# Nanobody substitutions against a putative restriction endonuclease from Thermodesulfobacteriota

Target sequence: MALTSSSLYHSAIAINIGGELVKQKEFRAHSELTVVIDGADYQPDLSVYKRKILHFISEQDEPKTEELPLLAIEIVSPSQTMNELIKKAEFYVGSGVPSVWIVHPQTHSITVKSQVETKIYHEGVLEDMTGIKVDLGVVFED

Starting nanobody, numbered sequentially along the chain: QVQLVESGGGLVQAGGSLRLSCAASGSIEDIFRTGWYRQAPGKQRELVAAILVSGKLYYADSVKGRFTLSRDNAKNTVYLQMNSLKPEDTAVYYCNVATTRMYWGQGTQVTVSS

Predicted starting complex, target first:
């Protein structure tokens, strides 16, 4: 049985990010959706897809998806090393995910990784190469 | 569901040119990236040129100014124009389309003789 890492700061920041993402109607954000990649299960803290109507009342709900997101978001928690998250981000990018965010609660920063560059945001509005945006002031609002 | 077919590789002398084509069959929606990778013997596959999800063009430093990526949407085809070719450009070139799934072509050999 594998358990997802979470913490006091991790969980609060996840909701703050989710609040920013749900306002962006061209996208659909998921919390803890399992994505199957090369036959293995991966569960980013948040993942973002181009919006599709899901028809919540239909019988088409699924426990996992094989579809890659536009964006995978990992929020650092006390039980994780930075090296582990960097490796995971590199794996997502190598698998075709255009953008991966590593969210650092302790430094109030977000590292954005793609196939072609890595950029670190410490303040202001982040807009990554997919067009997905968050205001870091809102993300880290205490 | 999507098949990618590359063409245009071959043998060319240094300083010469080749144009690679990648035709996609089937429906392609929500493209994250379209471009070309290459892999030389004994080396890792590297990204050469791409149209990124933002619509911006990327070129590896080793090919900037010599290679030009273009797309014909009506034909569902991307092209890589390779000019001023060098022996170090010798590799198998792979077309790649990334969506919610990754699609790869079979590869086309480019050999640049000195």
């Amino acid at each position: 049985m594998a358990l997802t890492s979470s913490s006091l700061y991790h969980s609060a920041i996840a909701i703050n990010i989710g609040g920013e993402l749900v306002k962006q109607k061209e996208f659909r954000a998921h919390s803890e959706l399992t994505v199957v990649i090369d036959g293995a299960d991966y569960q980013p803290d948040l993942s973002v897809y181009k919006r599709k109507i899901l028809h919540f009342i239909s019988e088409q709900d699924e426990p996992k998806t094989e579809e890659l997101p536009l964006l995978a978001i990992e929020i650092v928690s006390p039980s994780q090393t930075m090296n582990e998250l960097i490796k995971k981000a590199e794996f997502y990018v190598g698998s075709g995910v255009p953008s991966v965010w590593i969210v650092h609660p302790q430094t109030h920063s977000i590292t954005v990784k793609s196939q072609v560059e890595t950029k670190i945001y410490h303040e202001g509005v982040l807009e990554d190469m997919t067009g997905i945006k968050v205001d870091l002031g809102v993300v880290f609002e205490d | 569901q999507v098949q990618l077919v590359e063409s245009g590789g071959g043998l060319v002398q240094a300083g010469g040119s080749l144009r690679l084509s990648c035709a996609a069959s089937g429906s392609i929606e929500d493209i994250f990236r379209t471009g070309w990778y290459r892999q030389a013997p004994g080396k890792q596959r590297e990204l050469v040129a791409a149209i990124l999800v933002s619509g911006k063009l990327y070129y590896a430093d080793s090919v900037k100014g010599r290679f030009t990526l273009s797309r014909d949407n009506a034909k569902n085809t991307v092209y890589l124009q390779m000019n001023s070719l060098k022996p170090e450009d010798t590799a198998v070139y792979y077309c790649n389309v990334a969506t919610t799934r990754m699609y790869w072509g079979q590869g086309t050999q480019v050999t640049v003789s000195s």

All structures and binding outcomes described here were predicted by a model rather than measured.

## Leu52Thr and Arg101Lys

Each candidate was compared with the parent, the best design up to that point. In the starting nanobody, Leu52 in CDR2 rested against target Val116, and Arg101 in CDR3 formed a salt bridge with target Glu66. With Leu52Thr and Arg101Lys, predicted affinity fell sharply, and the parent was kept.

The model could not place this candidate reliably. Threonine offers less nonpolar surface than leucine, and lysine has fewer hydrogen-bonding options than arginine, so either substitution may have been responsible.

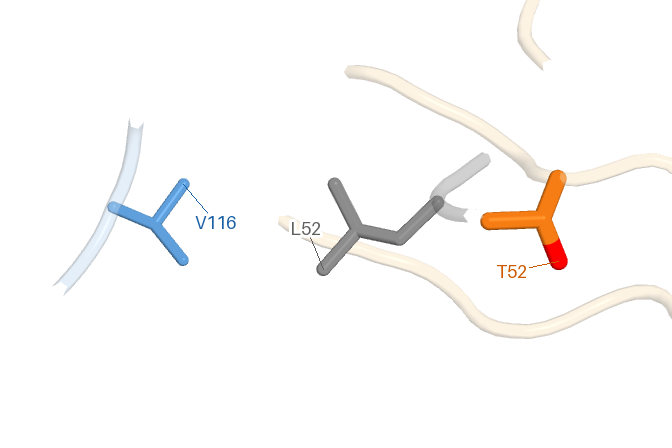
Leu52Thr near target Val116, with the candidate overlaid on the parent's pose (old side chain gray, new side chain orange, target residues blue). Only one of the repeated predictions is pictured each time, with dashes for its possible hydrogen bonds; a bond that most other predictions lack is treated as absent in the text.

## Phe32Tyr

Phe32 in CDR1 lay against target Leu68, Pro69, Leu70 and Pro98. The Phe32Tyr candidate scored above the parent and replaced it.

Tyrosine kept that packing and added a hydrogen bond to the backbone of target Leu68. The ring probably suited this nonpolar patch, while the hydroxyl reached a polar partner at its edge.

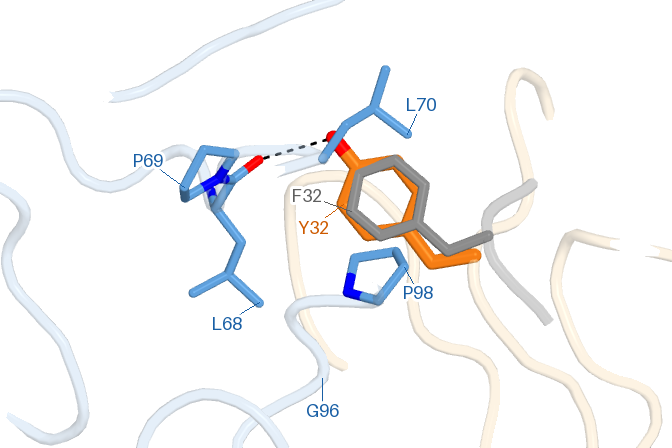
Phe32Tyr with target Leu68, Pro69, Leu70 and Pro98.

## Asp30Trp and Tyr32Val

Asp30 in CDR1 made a salt bridge with target Lys50, and Tyr32 occupied the leucine and proline patch. Combining Asp30Trp with Tyr32Val gave a much poorer predicted binder, which was discarded.

No dependable pose emerged. Valine is probably too short to cover the patch and has no hydroxyl, although the simultaneous exchange of a charge for a bulky ring may also have mattered.

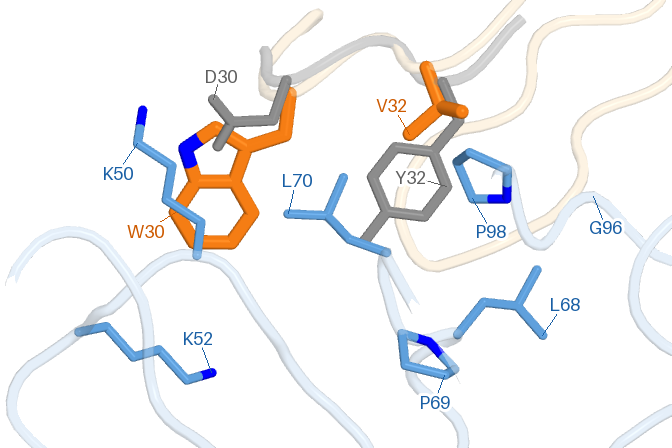
Asp30Trp and Tyr32Val overlaid on the parent's pose, near target Lys50, Leu68, Leu70 and Pro98.

## Asp30Pro and Tyr32Asn

Asp30Pro and Tyr32Asn changed the same residues, which still touched target Lys50 and the patch around target Leu70, respectively. Computed binding went down steeply, leaving the parent in place.

The binding mode was again uncertain. Asparagine can form hydrogen bonds but lacks a broad nonpolar face, and proline may have constrained the CDR1 backbone unfavorably.

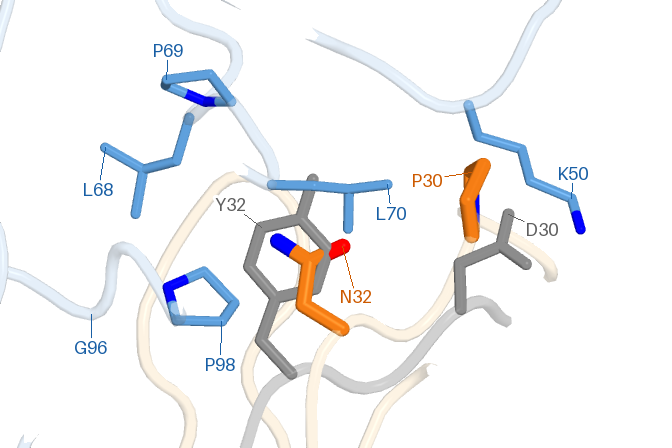
Asp30Pro and Tyr32Asn near target Lys50, Leu68, Pro69 and Leu70.

## Leu52Phe

In the parent, Leu52 contacted target Val116 and Met129. Leu52Phe ranked far lower and was not carried forward.

The model found no convincing pose. Both side chains are hydrophobic, so the rigid ring may have fitted poorly among the neighboring residues of this particular parent.

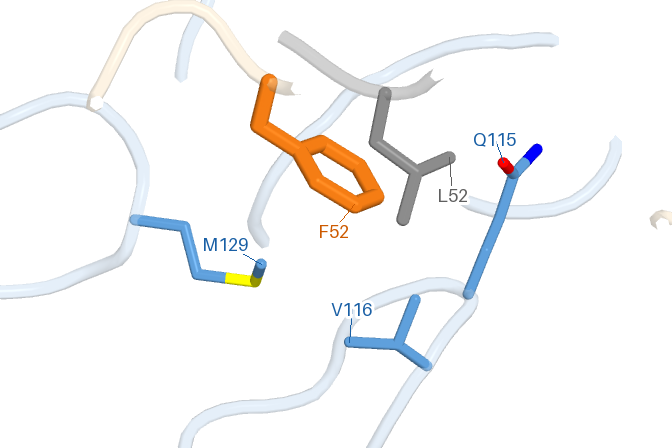
Leu52Phe beside target Gln115, Val116 and Met129.

## Arg33Lys

Arg33 in CDR1 was hydrogen-bonded to target Gln115. After Arg33Lys, the candidate scored far below the parent, which was retained.

Its placement on the target was unreliable, so keeping the positive charge was evidently not enough. Lysine may have brought a charge into the interface without reproducing the arginine's hydrogen bond.

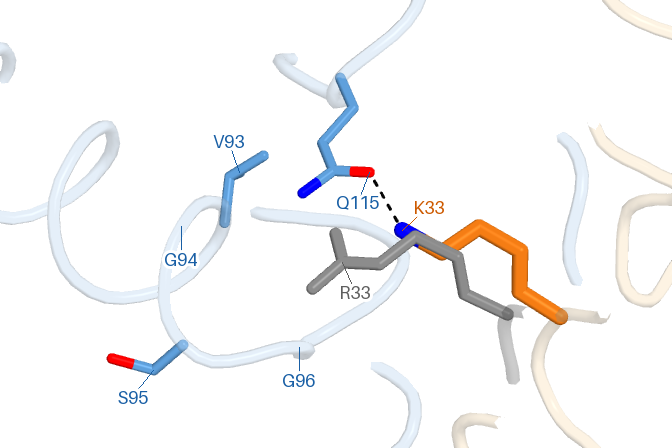
Arg33Lys near target Gly94, Ser95, Gly96 and Gln115.

## Ser54Gly and Thr99Ile

Ser54 in CDR2 only grazed target Met129, and Thr99 in CDR3 had similarly slight contact with target Leu68. Ser54Gly with Thr99Ile caused a large drop in predicted affinity and was set aside.

Neither new residue held a consistent target contact, although nanobody Lys56 gained a salt bridge with target Glu117. The contacts did not explain a loss this large, and altered loop conformation was only one possibility.

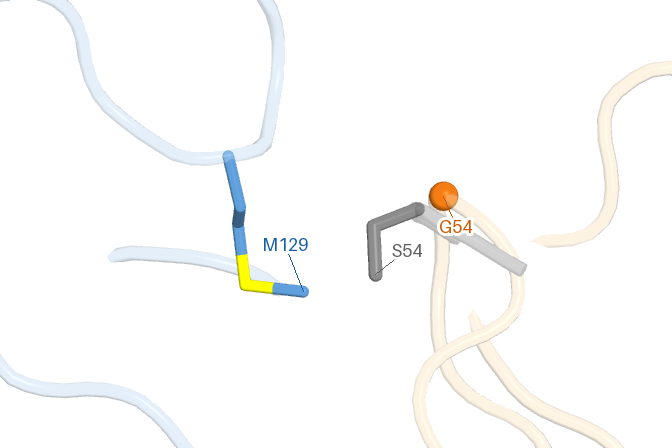
Ser54Gly near target Met129.

## Asp30Gly and Met102Ala

Asp30 paired with target Lys50, while Met102 in CDR3 leaned on target Ser95. The candidate carrying Asp30Gly and Met102Ala ranked well below the parent and was dropped.

No pose could be trusted. Both substitutions removed side-chain surface, and glycine may have loosened CDR1, but their effects could not be separated.

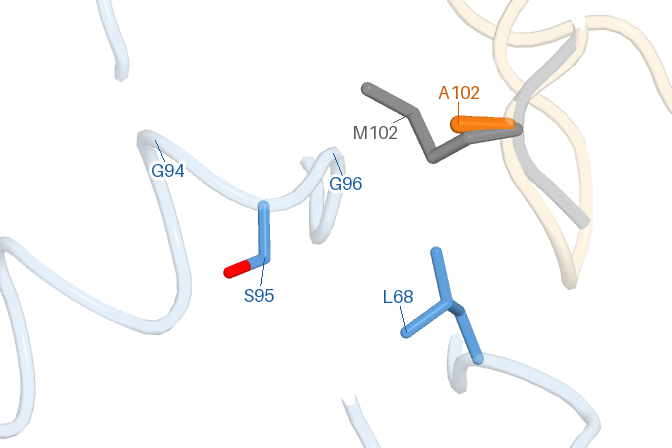
Met102Ala overlaid on the parent's pose, near target Gly94, Ser95 and Gly96.

## Arg33Met, Leu52Phe and Val53Ile

Arg33Met replaced the hydrogen-bond partner of target Gln115. In CDR2, Leu52Phe changed the residue on target Val116 and Met129, and Val53Ile changed another that touched Met129. Computed binding went up, and this candidate became the parent.

Met33 packed against target Gln115, Phe52 added target Pro98 to the leucine's contacts, and Ile53 moved onto target Leu70 and Thr130. Nanobody Ser54 touched target Thr130, and Ser54 and Lys56 formed hydrogen bonds to the backbones of target Met129 and Asp128, respectively. The salt bridge from Asp30 to target Lys50 disappeared.

Because Leu52Phe had ranked far lower alone, its effect evidently depended on its neighbors. The substitutions together may have allowed a better nonpolar fit.

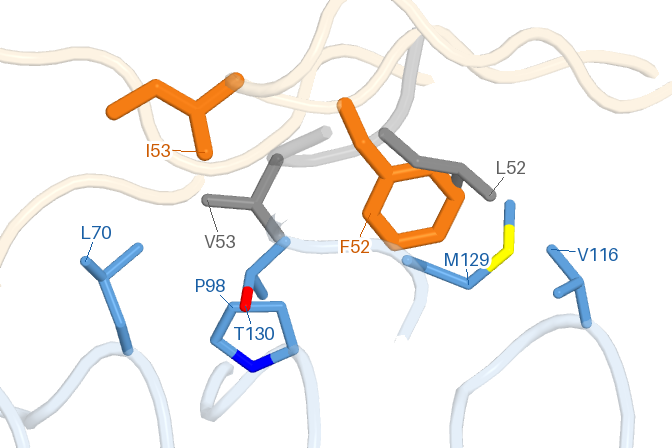
Leu52Phe and Val53Ile near target Leu70, Pro98, Val116, Met129 and Thr130, with the old nanobody overlaid on the new pose.

## Tyr32Leu

Tyr32 covered target Pro69, Leu70 and Pro98 and still bonded to the backbone of target Leu68. Tyr32Leu was a far poorer predicted binder, so tyrosine stayed.

The model could not settle on a pose. This single substitution suggested that hydrophobicity alone was insufficient here, and that the flat ring, its hydroxyl or both were needed.

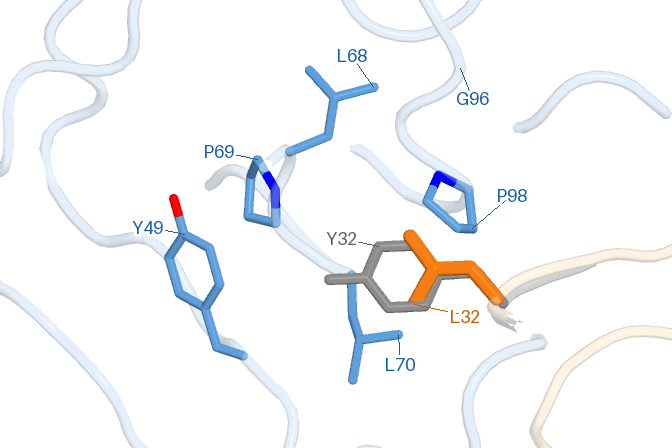
Tyr32Leu near target Leu68, Pro69, Leu70 and Pro98.

## Ala98Ile

Nanobody Ala98 in CDR3 sat against target Gly96. Predicted affinity rose with Ala98Ile, which was carried forward.

Isoleucine kept the Gly96 contact and also reached target Gln115. Glycine leaves room beside the backbone, and the branched side chain probably filled space that alanine had left empty.

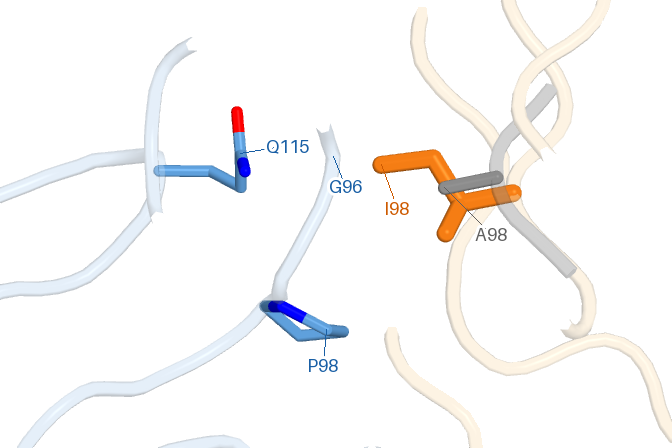
Ala98Ile with target Gly96, Pro98 and Gln115.

## Ile98Tyr

The next candidate, Ile98Tyr, replaced the isoleucine that lay against target Gly96 and Gln115. It scored far below the parent, and Ile98 remained.

Tyrosine kept both contacts and even added a hydrogen bond to target Gln115, so the contacts did not account for the result. The site may have had room for a medium-sized side chain but not a long, rigid ring.

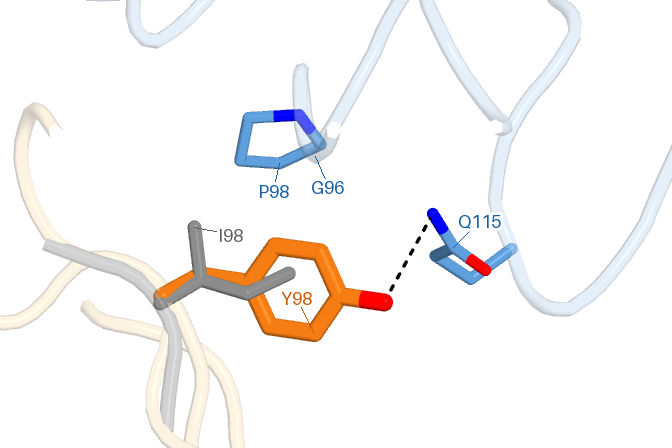
Ile98Tyr with target Gly96, Pro98 and Gln115.

## Leu57Thr and Tyr58Trp

In CDR2, Leu57 brushed target Met129 and Tyr58 rested on target Val116. Leu57Thr with Tyr58Trp ranked higher and became the parent.

The partners were unchanged, with Thr57 marginally touching Met129 and Trp58 lying on Val116. The larger indole may have covered the valine better, or threonine may have suited a position with little target contact. Neither substitution was tested alone.

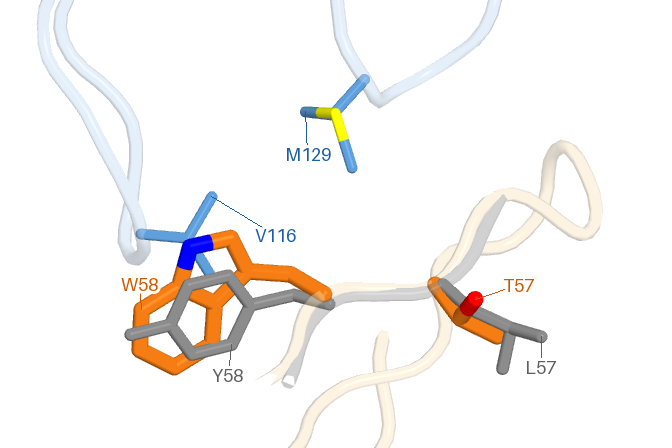
Leu57Thr and Tyr58Trp near target Val116 and Met129.

## Asp30Tyr and Ile53Met

Asp30 still touched target Lys50, though without a salt bridge, and Ile53 contacted target Leu70. Asp30Tyr and Ile53Met together made a better predicted binder, and both were kept.

Tyr30, Met53 and the existing Tyr32 all packed against target Lys50, probably exploiting the nonpolar stem of its side chain. Nanobody Glu29 no longer sat close to target Glu67, which may have eased charge repulsion. The gain came despite lost contacts between Ser54 and target Thr130 and between Met102 and target Ser95.

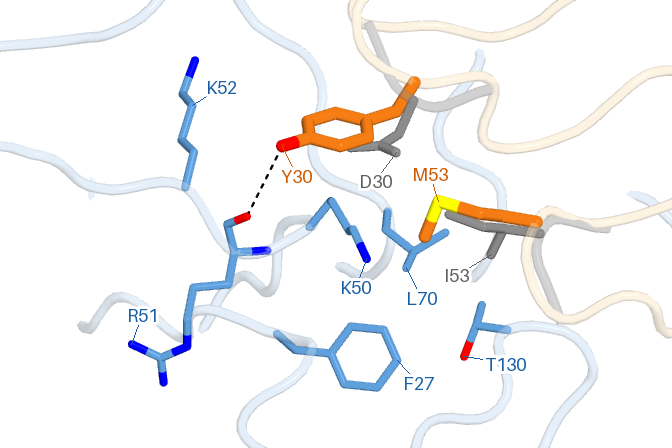
Asp30Tyr and Ile53Met near target Phe27, Lys50, Leu70 and Thr130.

## Tyr30Phe and Phe52Met

Tyr30 lay along target Lys50, and Phe52 covered target Val116 and Met129. With Tyr30Phe and Phe52Met, computed binding went down, and the parent stood.

Both new residues kept the same partners, but nanobody Lys56 stopped packing against target Glu127. Flexible methionine may have supported CDR2 less well than a ring, although the hydroxyl at position 30 was removed at the same time.

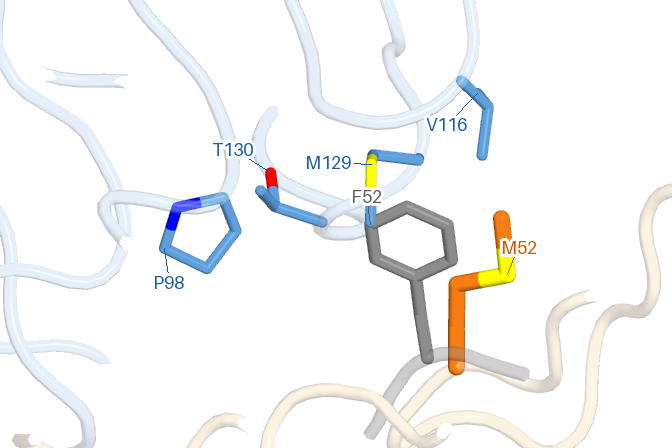
Phe52Met near target Pro98, Val116, Met129 and Thr130.

## Tyr32His, Thr57Leu and Arg101Ile

Tyr32 now hydrogen-bonded to the backbone of target Lys50 and packed against target Lys50, Pro69, Leu70 and Pro98. Thr57 skimmed target Met129, and Arg101 paired with target Glu66. Predicted affinity fell steeply with Tyr32His, Thr57Leu and Arg101Ile, and none was kept.

His32 retained only target Leu70, Ile101 made just glancing contact with target Glu66 and Leu68, and Leu57 remained peripheral. Losing the tyrosine's contacts, the salt bridge or both probably explained the drop.

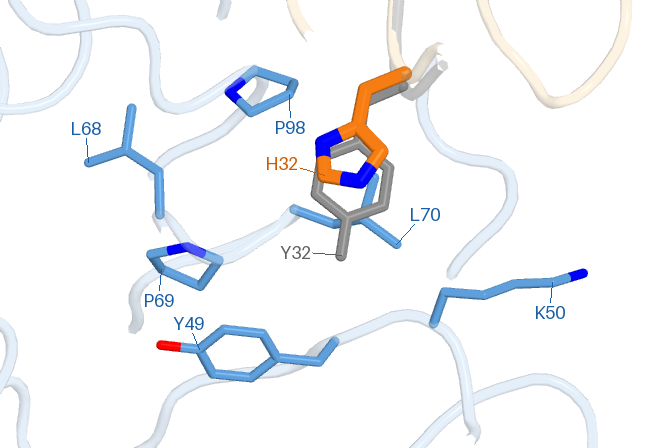
Tyr32His near target Lys50, Pro69, Leu70 and Pro98.

## Tyr32Gln and Thr57Tyr

Tyr32Gln replaced the ring spanning target Lys50, Pro69, Leu70 and Pro98, while Thr57Tyr enlarged the residue at the fringe of target Met129. The candidate ranked far lower and was not adopted.

Gln32 touched only target Leu70, and Tyr57 still hardly met the target. New contacts from Met53 to target Leu70 and from Ser54 to target Thr130 did not compensate. The loss at position 32 was the likelier cause, given the earlier substitutions there.

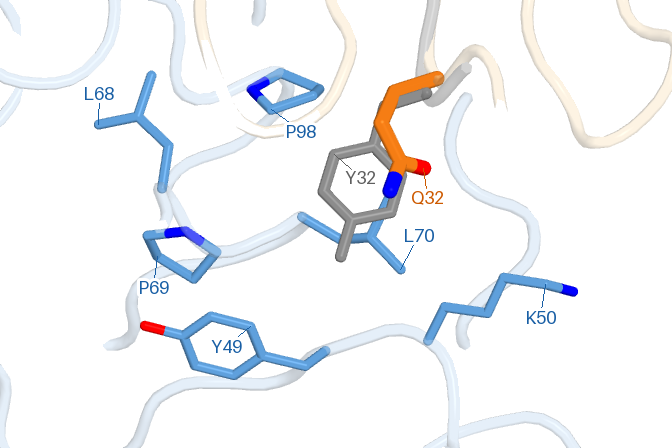
Tyr32Gln near target Lys50, Pro69, Leu70 and Pro98.

## Tyr30Phe and Ser54Ile

Tyr30 contacted target Lys50, and Ser54 was hydrogen-bonded to the backbone of target Met129. Tyr30Phe with Ser54Ile scored about level with the parent, which was retained.

Phe30 stayed on Lys50, while Ile54 traded the hydrogen bond for packing against target Thr130 and Gly131. Nanobody Lys56 gained a hydrogen bond to the backbone of target Asp128 but stopped packing on target Glu127, and Tyr32 lost target Pro69. These changes may have canceled out. The result also hinted that Phe52Met, more than Tyr30Phe, had caused the earlier decline.

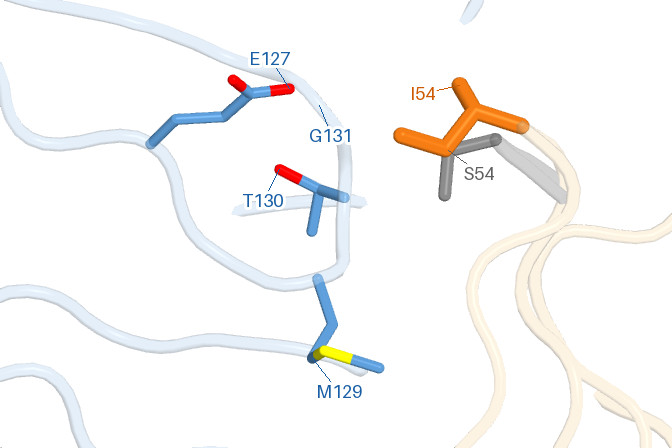
Ser54Ile near target Glu127, Met129, Thr130 and Gly131.

## Final design and target preferences

The best design overall was the candidate that introduced Asp30Tyr and Ile53Met. It ranked far above the starting nanobody and had a confidently predicted interface. Relative to the start, it carried Asp30Tyr, Phe32Tyr, Arg33Met, Leu52Phe, Val53Met, Leu57Thr, Tyr58Trp and Ala98Ile.

Final sequence: QVQLVESGGGLVQAGGSLRLSCAASGSIEYIYMTGWYRQAPGKQRELVAAIFMSGKTWYADSVKGRFTLSRDNAKNTVYLQMNSLKPEDTAVYYCNVITTRMYWGQGTQVTVSS

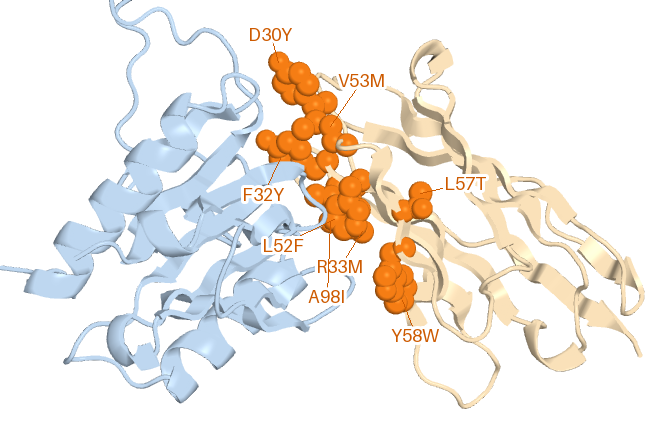
The final complex, with the target pale blue, the nanobody pale orange and side chains differing from the start shown as orange spheres.

The predictions favored tyrosine at nanobody position 32, where it covered target Lys50, Pro69, Leu70 and Pro98 and bonded to the target backbone. They also favored isoleucine over alanine or tyrosine at position 98, against target Gly96, Pro98 and Gln115. Single substitutions supported both preferences.

Other preferences came from combinations: an aromatic residue at position 30 and methionine at 53 against target Lys50, methionine at 33 against target Gln115, and aromatic residues at 52 and 58 over target Val116, where framework Leu47 also packed. Around this largely nonpolar core, the best design held salt bridges from Lys56 to target Glu127 and from Arg101 to target Glu66. Ser54 and Thr100 bonded to the backbones of target Met129 and Leu68, respectively, and Met102 rested on target Gly96.

The predictions argued against smaller side chains at position 32, lysine at 33, tyrosine at 98, and phenylalanine at 52 without the accompanying changes at 33 and 53. They also favored leaving Arg101 in place, although it was only ever replaced alongside other substitutions.